The target was the antitoxin HicB from Rothia dentocariosa. Its binding site combined a largely hydrophobic helical face with neighbouring strands and loops bearing several acidic residues.

Target sequence: MSIPREELYTYRVEWSEEDQEFVGTVAEFPSLSCLADSSLDALSGIQQVVLQAIGILGEEGKPVPEPYRLRQEPPTHSQDRFFGW

Starting nanobody (VHH) sequence: QVQLVESGGGLVQAGDSLRLSCAASGRTSSIRAMGWFRQALGKEREFVAVIRWSDGSTYYTDSVKGRFTISRDNAKNTVYLQMNSLKPEDTAVYYCARSNYNIGPFFSYEEFYNYWGQGTQVTVSS

Here is the predicted structure of the unmutated complex.
Amino acid sequence: MSIPREELYTYRVEWSEEDQEFVGTVAEFPSLSCLADSSLDALSGIQQVVLQAIGILGEEGKPVPEPYRLRQEPPTHSQDRFFGW
Amino acid sequence: QVQLVESGGGLVQAGDSLRLSCAASGRTSSIRAMGWFRQALGKEREFVAVIRWSDGSTYYTDSVKGRFTISRDNAKNTVYLQMNSLKPEDTAVYYCARSNYNIGPFFSYEEFYNYWGQGTQVTVSS
Repeated sequence: MSIPREELYTYRVEWSEEDQEFVGTVAEFPSLSCLADSSLDALSGIQQVVLQAIGILGEEGKPVPEPYRLRQEPPTHSQDRFFGW
Repeated sequence: QVQLVESGGGLVQAGDSLRLSCAASGRTSSIRAMGWFRQALGKEREFVAVIRWSDGSTYYTDSVKGRFTISRDNAKNTVYLQMNSLKPEDTAVYYCARSNYNIGPFFSYEEFYNYWGQGTQVTVSS
């Protein structure tokens, strides 16, 4: 199976008062994040981290998370459901 | 500008101890992990040890467990590798590595480290 494009994952960038930096996160890889002094750099950084991670998982034959936006089942978390507002 | 400066390498005999240091400068508030990799002549660079900045957790490759200890001094943005009971197999160039990412279980993959030092030679004679 092909490895998903890293752009299809669910990214978020938020300001962290604790770190005094922007934090880039990705819902499908909850243990990964990137801190940067601009929101664009935080987004670019977390996307690069995900690109490397899915490449390694694919090379090792390990499961690669499917992007949530490509799944055809309803959201299972109340937070996911509230993305629709 | 981000820099990593290693020191403490040298020539020692089997059974000796050595302490490597690596001082980080530049954007130090963004450090999320620092660690050590090593490359023996004719081999690929391999993971040795890492310390996670958020909680001080440490991880080691199996061949050094019980002999090597990684530690940090947050005020100096410096990591140390205390190498005890050195063996000829530990002979390598030791590289300090730094990540600005929380990289979860990927801490042993060199692709996740943004910055690297120049390397310091450790030679252990029998």

All structures and binding effects described here were computed, not measured. Numbering is sequential along each chain and follows no antibody scheme.

In the starting model, the binder's CDR1 loop formed salt bridges from Arg27 to target Glu21 and Asp37, and from Arg32 to target Asp19. In CDR3, Asn102 hydrogen-bonded to target Ser33, while Tyr101, Phe106, Tyr109 and Phe112 lay against the helical face. Each trial modified the working design, the best binder up to that point.

Trial 1 put serine in place of Arg27 and leucine in place of Gly104, which was predicted to make the binder inferior to the starting design. Serine could not maintain the arginine's salt bridges, and leucine added bulk where glycine had grazed target Ser31 and Leu32. The variant could not be placed reliably, and either replacement may have been responsible.

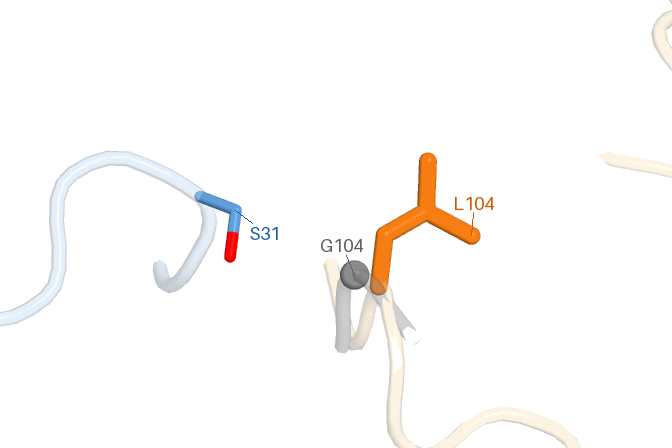
Leucine (orange) in place of Gly104 (gray), beside target Ser31 (blue). These views use one predicted model apiece and draw its polar contacts as dashes; the discussion ignores those that don't recur across predictions.

With proline in place of Gly104 and threonine in place of Glu111, the trial 2 binder was predicted to bind more tightly. Proline rested against target Ser31 and may have stiffened the loop. Threonine kept a marginal contact with target Gln52 but not Ile56, and binder Asn102 lost a hydrogen bond to target Ser33. Both replacements were carried forward, their separate contributions unresolved.

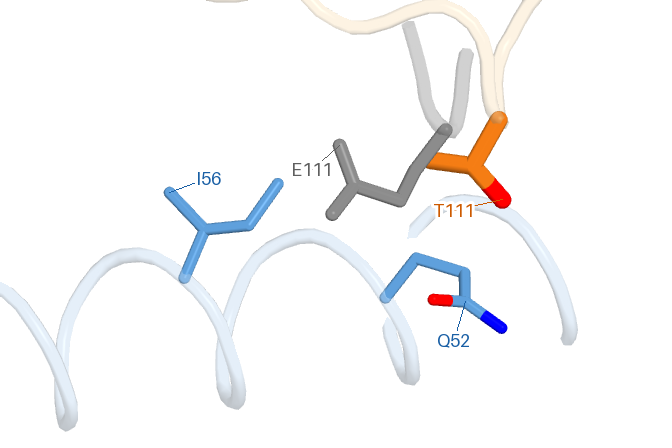
Threonine in place of Glu111, with target Gln52 and Ile56.

When trial 3 put valine in place of Arg27 and asparagine in place of Tyr109, predicted affinity fell. In the working design, the arginine only brushed target Asp37, whereas the tyrosine covered target Ile56 and hydrogen-bonded to Glu60. Asparagine was probably too short to do both, although no dependable pose emerged to show this.

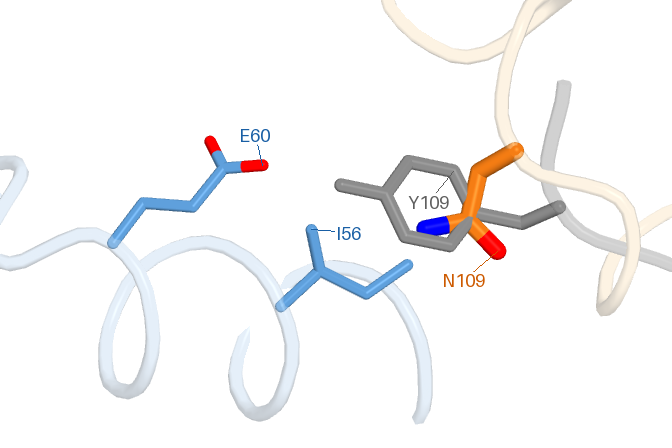
Asparagine in place of Tyr109, with target Ile56 and Glu60.

The trial 4 variant, with aspartate in place of both Ser30 and Tyr101, was predicted to be a far weaker binder. The serine had scarcely reached target Glu21 and Leu35, but the tyrosine had packed against target Cys34 and Val49. The new pose was uncertain, though burying a carboxylate against that nonpolar patch would plausibly be costly.

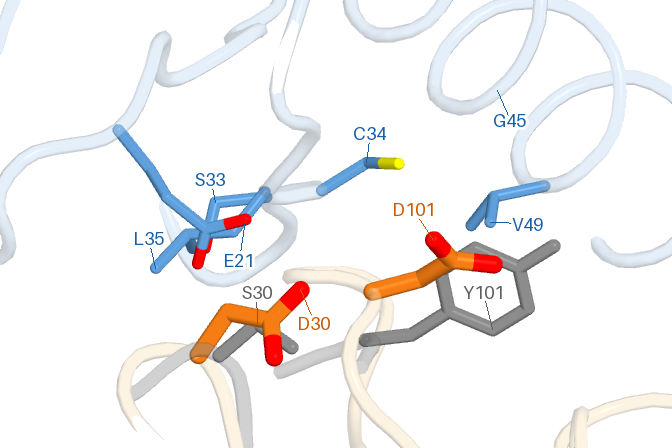
Aspartate in place of Ser30 and Tyr101, overlaid on the earlier pose, with target Glu21, Cys34, Leu35 and Val49.

In trial 5, leucine in place of Ile103 and serine in place of Tyr109 were expected to leave the binder far inferior to the working design. Leucine reshaped a side chain that had rested on target Leu32, and serine removed the ring spanning target Ile56 and Glu60. This again suggested a need for the tyrosine, but the binding geometry remained unresolved.

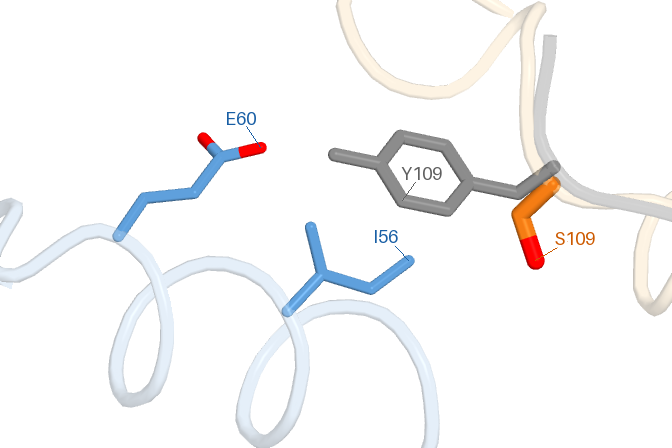
Serine in place of Tyr109, with target Ile56 and Glu60.

After trial 6 put aspartate in place of Ser30 and alanine in place of Arg32, the binder was expected to bind much more tightly. The aspartate packed against target Leu35, which alanine, unlike arginine, hardly touched. Binder Arg27 regained its salt bridge to target Asp37, and binder Ser29 gained packing and a hydrogen bond with target Glu21. Removing the bulky arginine may have let CDR1 settle, and both replacements were kept. The tolerance of Asp30 here pointed to Asp101 as the likelier liability in trial 4.

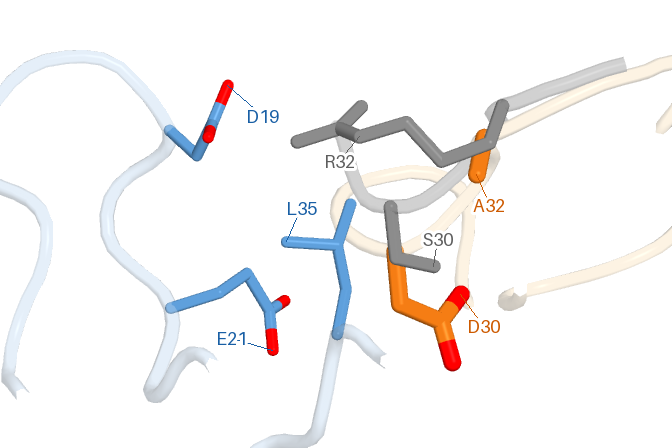
Aspartate in place of Ser30 and alanine in place of Arg32, with target Asp19, Glu21 and Leu35.

With proline in place of Ile103 in trial 7, computed affinity fell sharply. Packing on target Leu32 dwindled to a light touch, and binder Pro104 lost its backbone hydrogen bond to target Ser31. New contacts from binder Asn102 to target Ser33 and binder Pro105 to target Leu32 apparently did not compensate.

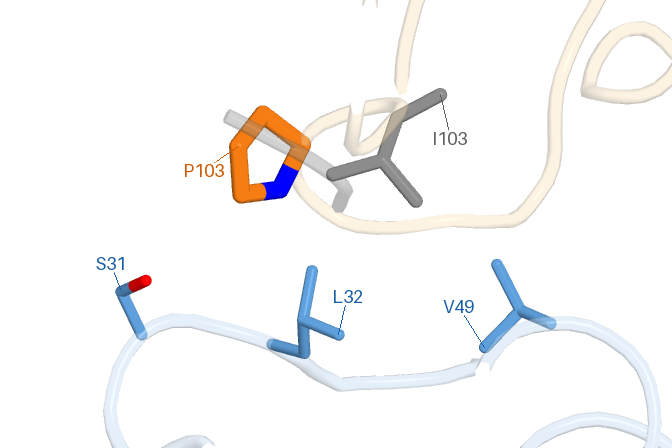
Proline in place of Ile103, with target Ser31, Leu32 and Val49.

Histidine in place of Asn102, in trial 8, gave a much weaker predicted binder. Backbone pairing with target Ser33 survived, and the ring added packing on that residue, so the contacts did not explain the loss.

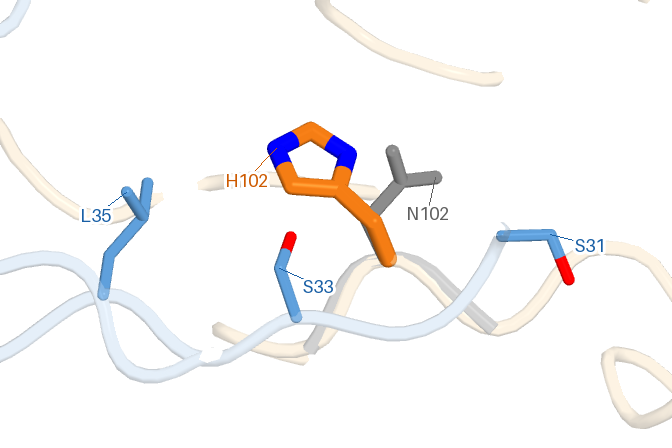
Histidine in place of Asn102, with target Ser31, Ser33 and Leu35.

In trial 9, tyrosine in place of Phe107 was predicted to make the binder superior to the working design, and it was retained. Neither residue contacted the target consistently, leaving the gain unexplained.

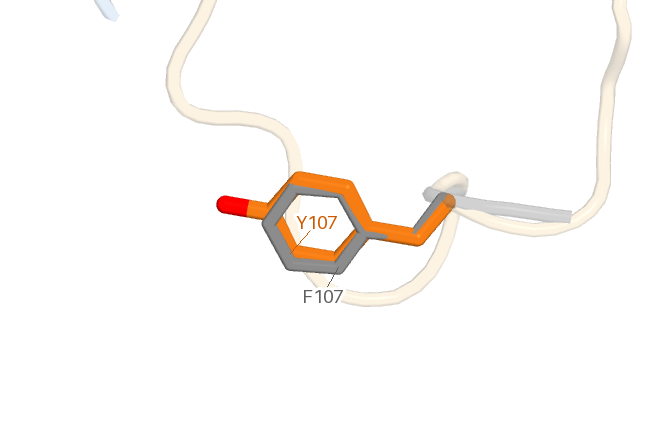
Tyrosine in place of Phe107, with no target residue near enough to draw.

With aspartate in place of Ile103, the trial 10 binder was modelled as binding far more loosely. The position lost contact with target Leu32, and the pose shifted. Binder Tyr101 picked up target Ser31 and Leu32, while binder Arg27 traded its salt bridges with target Glu21 and Asp37 for pairing with Glu18. Together with the proline result, this suggested that isoleucine's hydrophobic packing helped hold the loop in register.

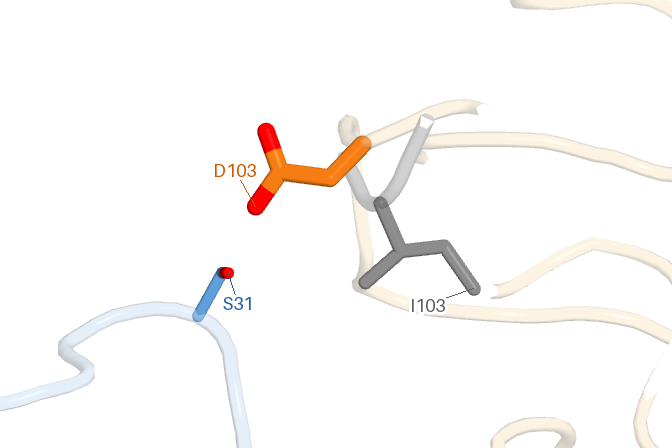
Aspartate in place of Ile103, near target Ser31, with the earlier binder overlaid on the new pose.

When trial 11 put aspartate in place of Asn114, predicted affinity dropped. Neither side chain had a persistent partner on the target, so the contacts offered no explanation, although extra negative charge may have been unfavorable against an acidic protein.

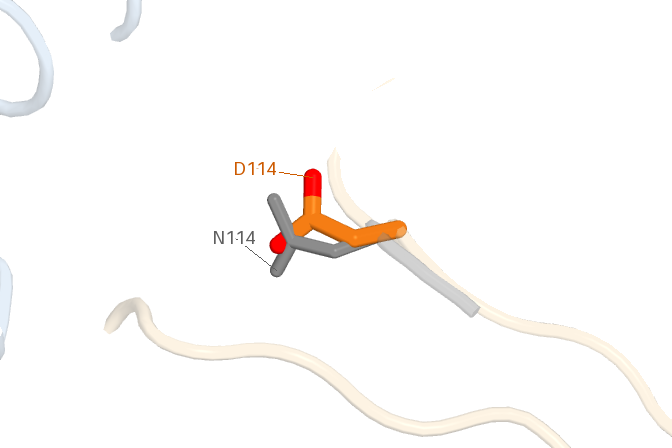
Aspartate in place of Asn114, with no target residue near enough to draw.

The trial 12 variant, with threonine in place of Ser99 and lysine in place of Tyr101, was modelled as a stronger binder. Position 99 made no stable target contact before or after. Lysine gave up target Gly45 but still packed against Cys34 and Val49, probably through its hydrocarbon stem, and its charge may have suited the acidic target. Binder Asp30 lost its packing on target Leu35. The two replacements entered the working design together.

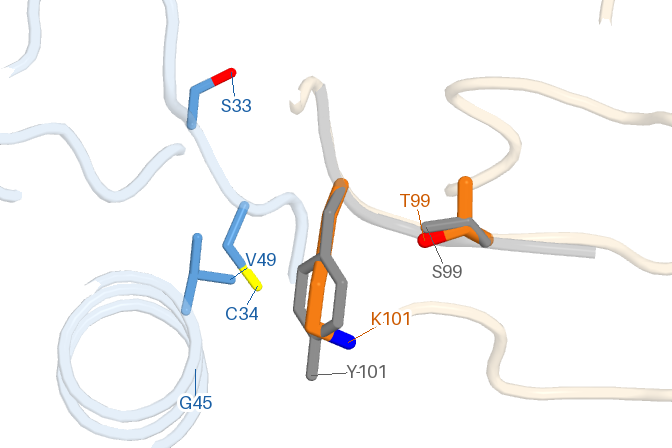
Lysine in place of Tyr101 and threonine in place of Ser99, with target Ser33, Cys34, Gly45 and Val49.

In trial 13, aspartate in place of Asn100 and phenylalanine in place of Lys101 were predicted to produce a far inferior binder. Aspartate kept the backbone pairing with target Leu35 but, lacking an amide donor, lost the side-chain hydrogen bond to that backbone. Target Glu21 lost its salt bridge with binder Arg27 and its packing with binder Ser29 and Asp30, whose like charge now lay close by. These losses apparently outweighed added packing from the new ring on target Gly45 and from binder Phe112 on target Ala53.

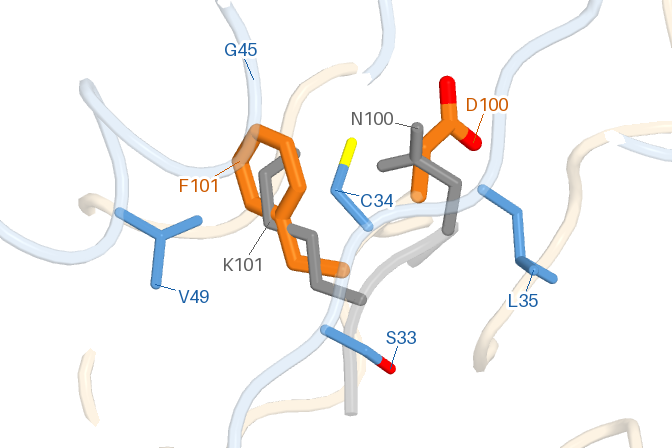
Aspartate in place of Asn100 and phenylalanine in place of Lys101, with target Cys34, Leu35, Gly45 and Val49.

After trial 14 put tyrosine in place of Asn102 and leucine in place of Tyr109, predicted binding was much looser. The asparagine had hydrogen-bonded to target Ser33, where a large ring may have fitted poorly. Leucine might still have covered target Ile56 but could not hydrogen-bond to Glu60. No trustworthy pose was obtained to distinguish these effects.

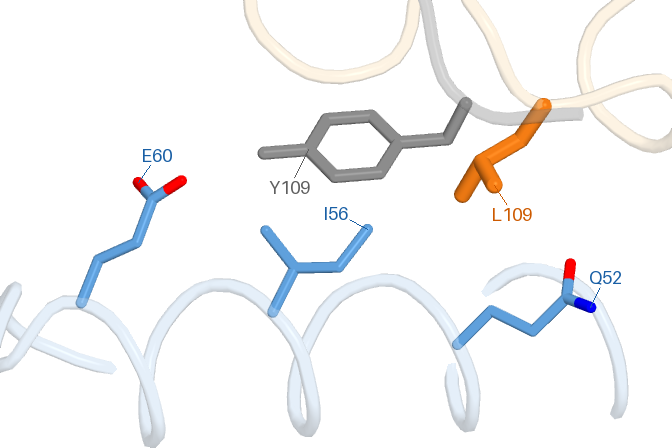
Leucine in place of Tyr109, with target Gln52, Ile56 and Glu60.

With tyrosine in place of both Asn102 and Phe112 in trial 15, expected affinity fell steeply. The phenylalanine had lain against target Val49, Gln52 and Ile56, where a hydroxyl might be hard to accommodate. However, the variant's placement was uncertain, and the replacement facing target Ser33 could alone have accounted for the loss.

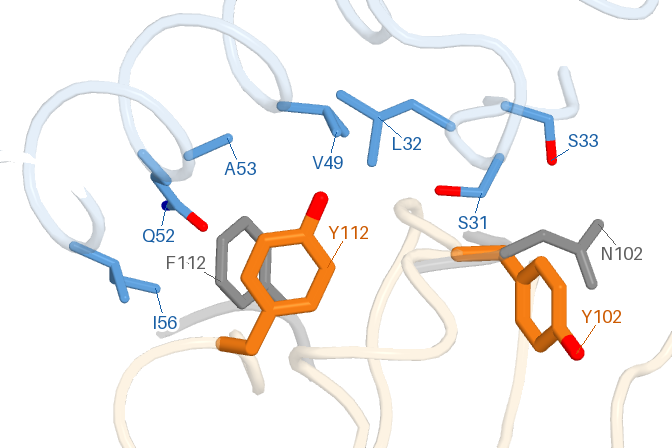
Tyrosine in place of Asn102 and Phe112, with target Ser33, Val49, Gln52 and Ile56.

Phenylalanine in place of Arg27 and aspartate in place of Asn102 made the trial 16 variant a far weaker predicted binder. The former removed the charge pairing with target Glu21 and Asp37, and the latter turned a neutral partner of target Ser33 into an anion. Either could have contributed, and the model did not settle on a clear binding mode.

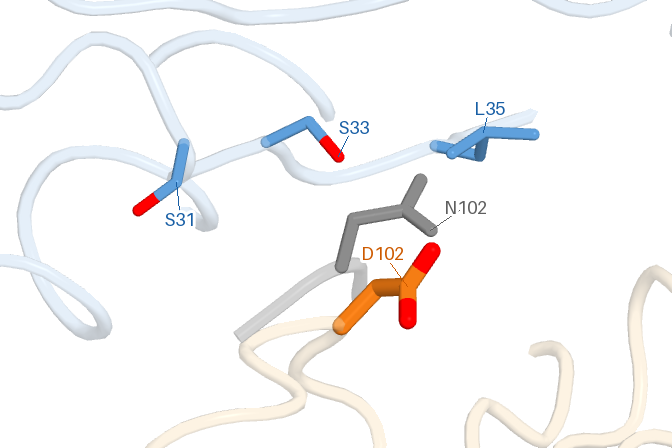
Aspartate in place of Asn102, with target Ser31, Ser33 and Leu35.

In trial 17, arginine in place of Ser29 and leucine in place of Lys101 left predicted binding on par with that of the working design. Arginine exchanged serine's hydrogen bond to target Glu21 for a salt bridge and also bonded to the backbone of target Gln20. Leucine preserved packing on target Cys34 and Val49. Packing was lost between binder Asp30 and target Glu21 and between binder Thr111 and target Gln52, perhaps cancelling any gain. Neither replacement was adopted.

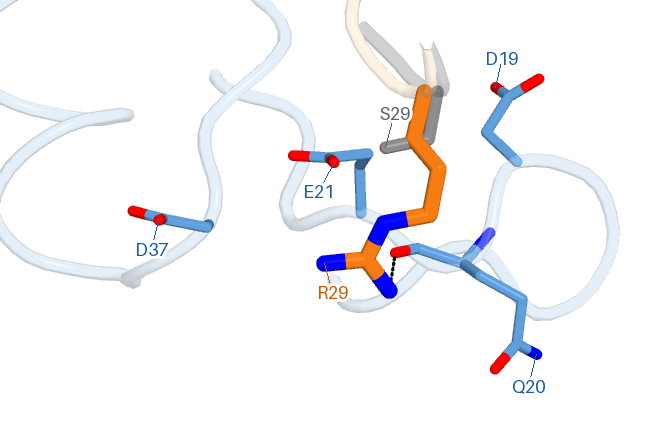
Arginine in place of Ser29, with target Asp19, Gln20, Glu21 and Asp37.

The best design overall came from trial 12 and was predicted to bind far better than the start, with a confidently modelled interface. It carried Asp30, Ala32, Thr99, Lys101, Pro104, Tyr107 and Thr111.

Final sequence: QVQLVESGGGLVQAGDSLRLSCAASGRTSDIAAMGWFRQALGKEREFVAVIRWSDGSTYYTDSVKGRFTISRDNAKNTVYLQMNSLKPEDTAVYYCARTNKNIPPFYSYETFYNYWGQGTQVTVSS

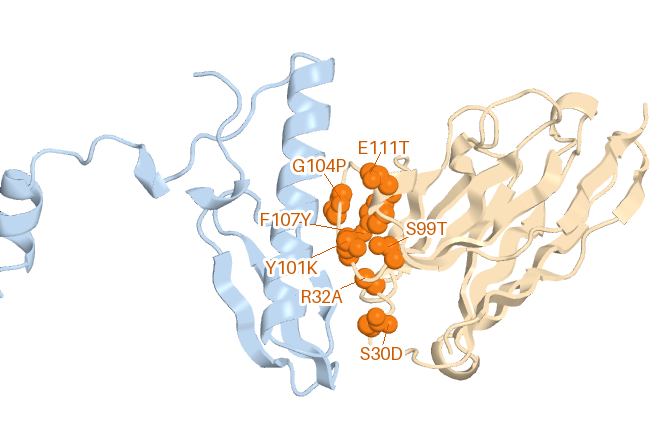
The final complex, with the target pale blue, the binder pale orange and side chains differing from the start as orange spheres.

Against this target, the predictions favored a CDR3 that paired with the backbone of target Leu35 and Ser33 through the small, neutral Asn100 and Asn102. Between them, position 101 suited a side chain with nonpolar surface for target Cys34 and Val49, and it did not need to be aromatic. Hydrophobic Ile103 covered target Leu32, Pro104 met target Ser31, and Phe106 and Phe112 covered the helix. Tyr109 supplied both a ring for target Ile56 and a hydroxyl for Glu60, while Thr111 hydrogen-bonded to target Gln52. In CDR1, the favored arrangement was a positive Arg27 facing target Glu21 and Asp37, a hydrogen-bond donor at position 29, and Asp30 combined with a small Ala32.

The predictions most directly disfavored proline or aspartate at binder position 103, histidine at 102 and aspartate at 114. Paired replacements also argued, less conclusively, against removing Arg27 or Tyr109, introducing aspartate at positions 100 to 102, or placing tyrosine at 102.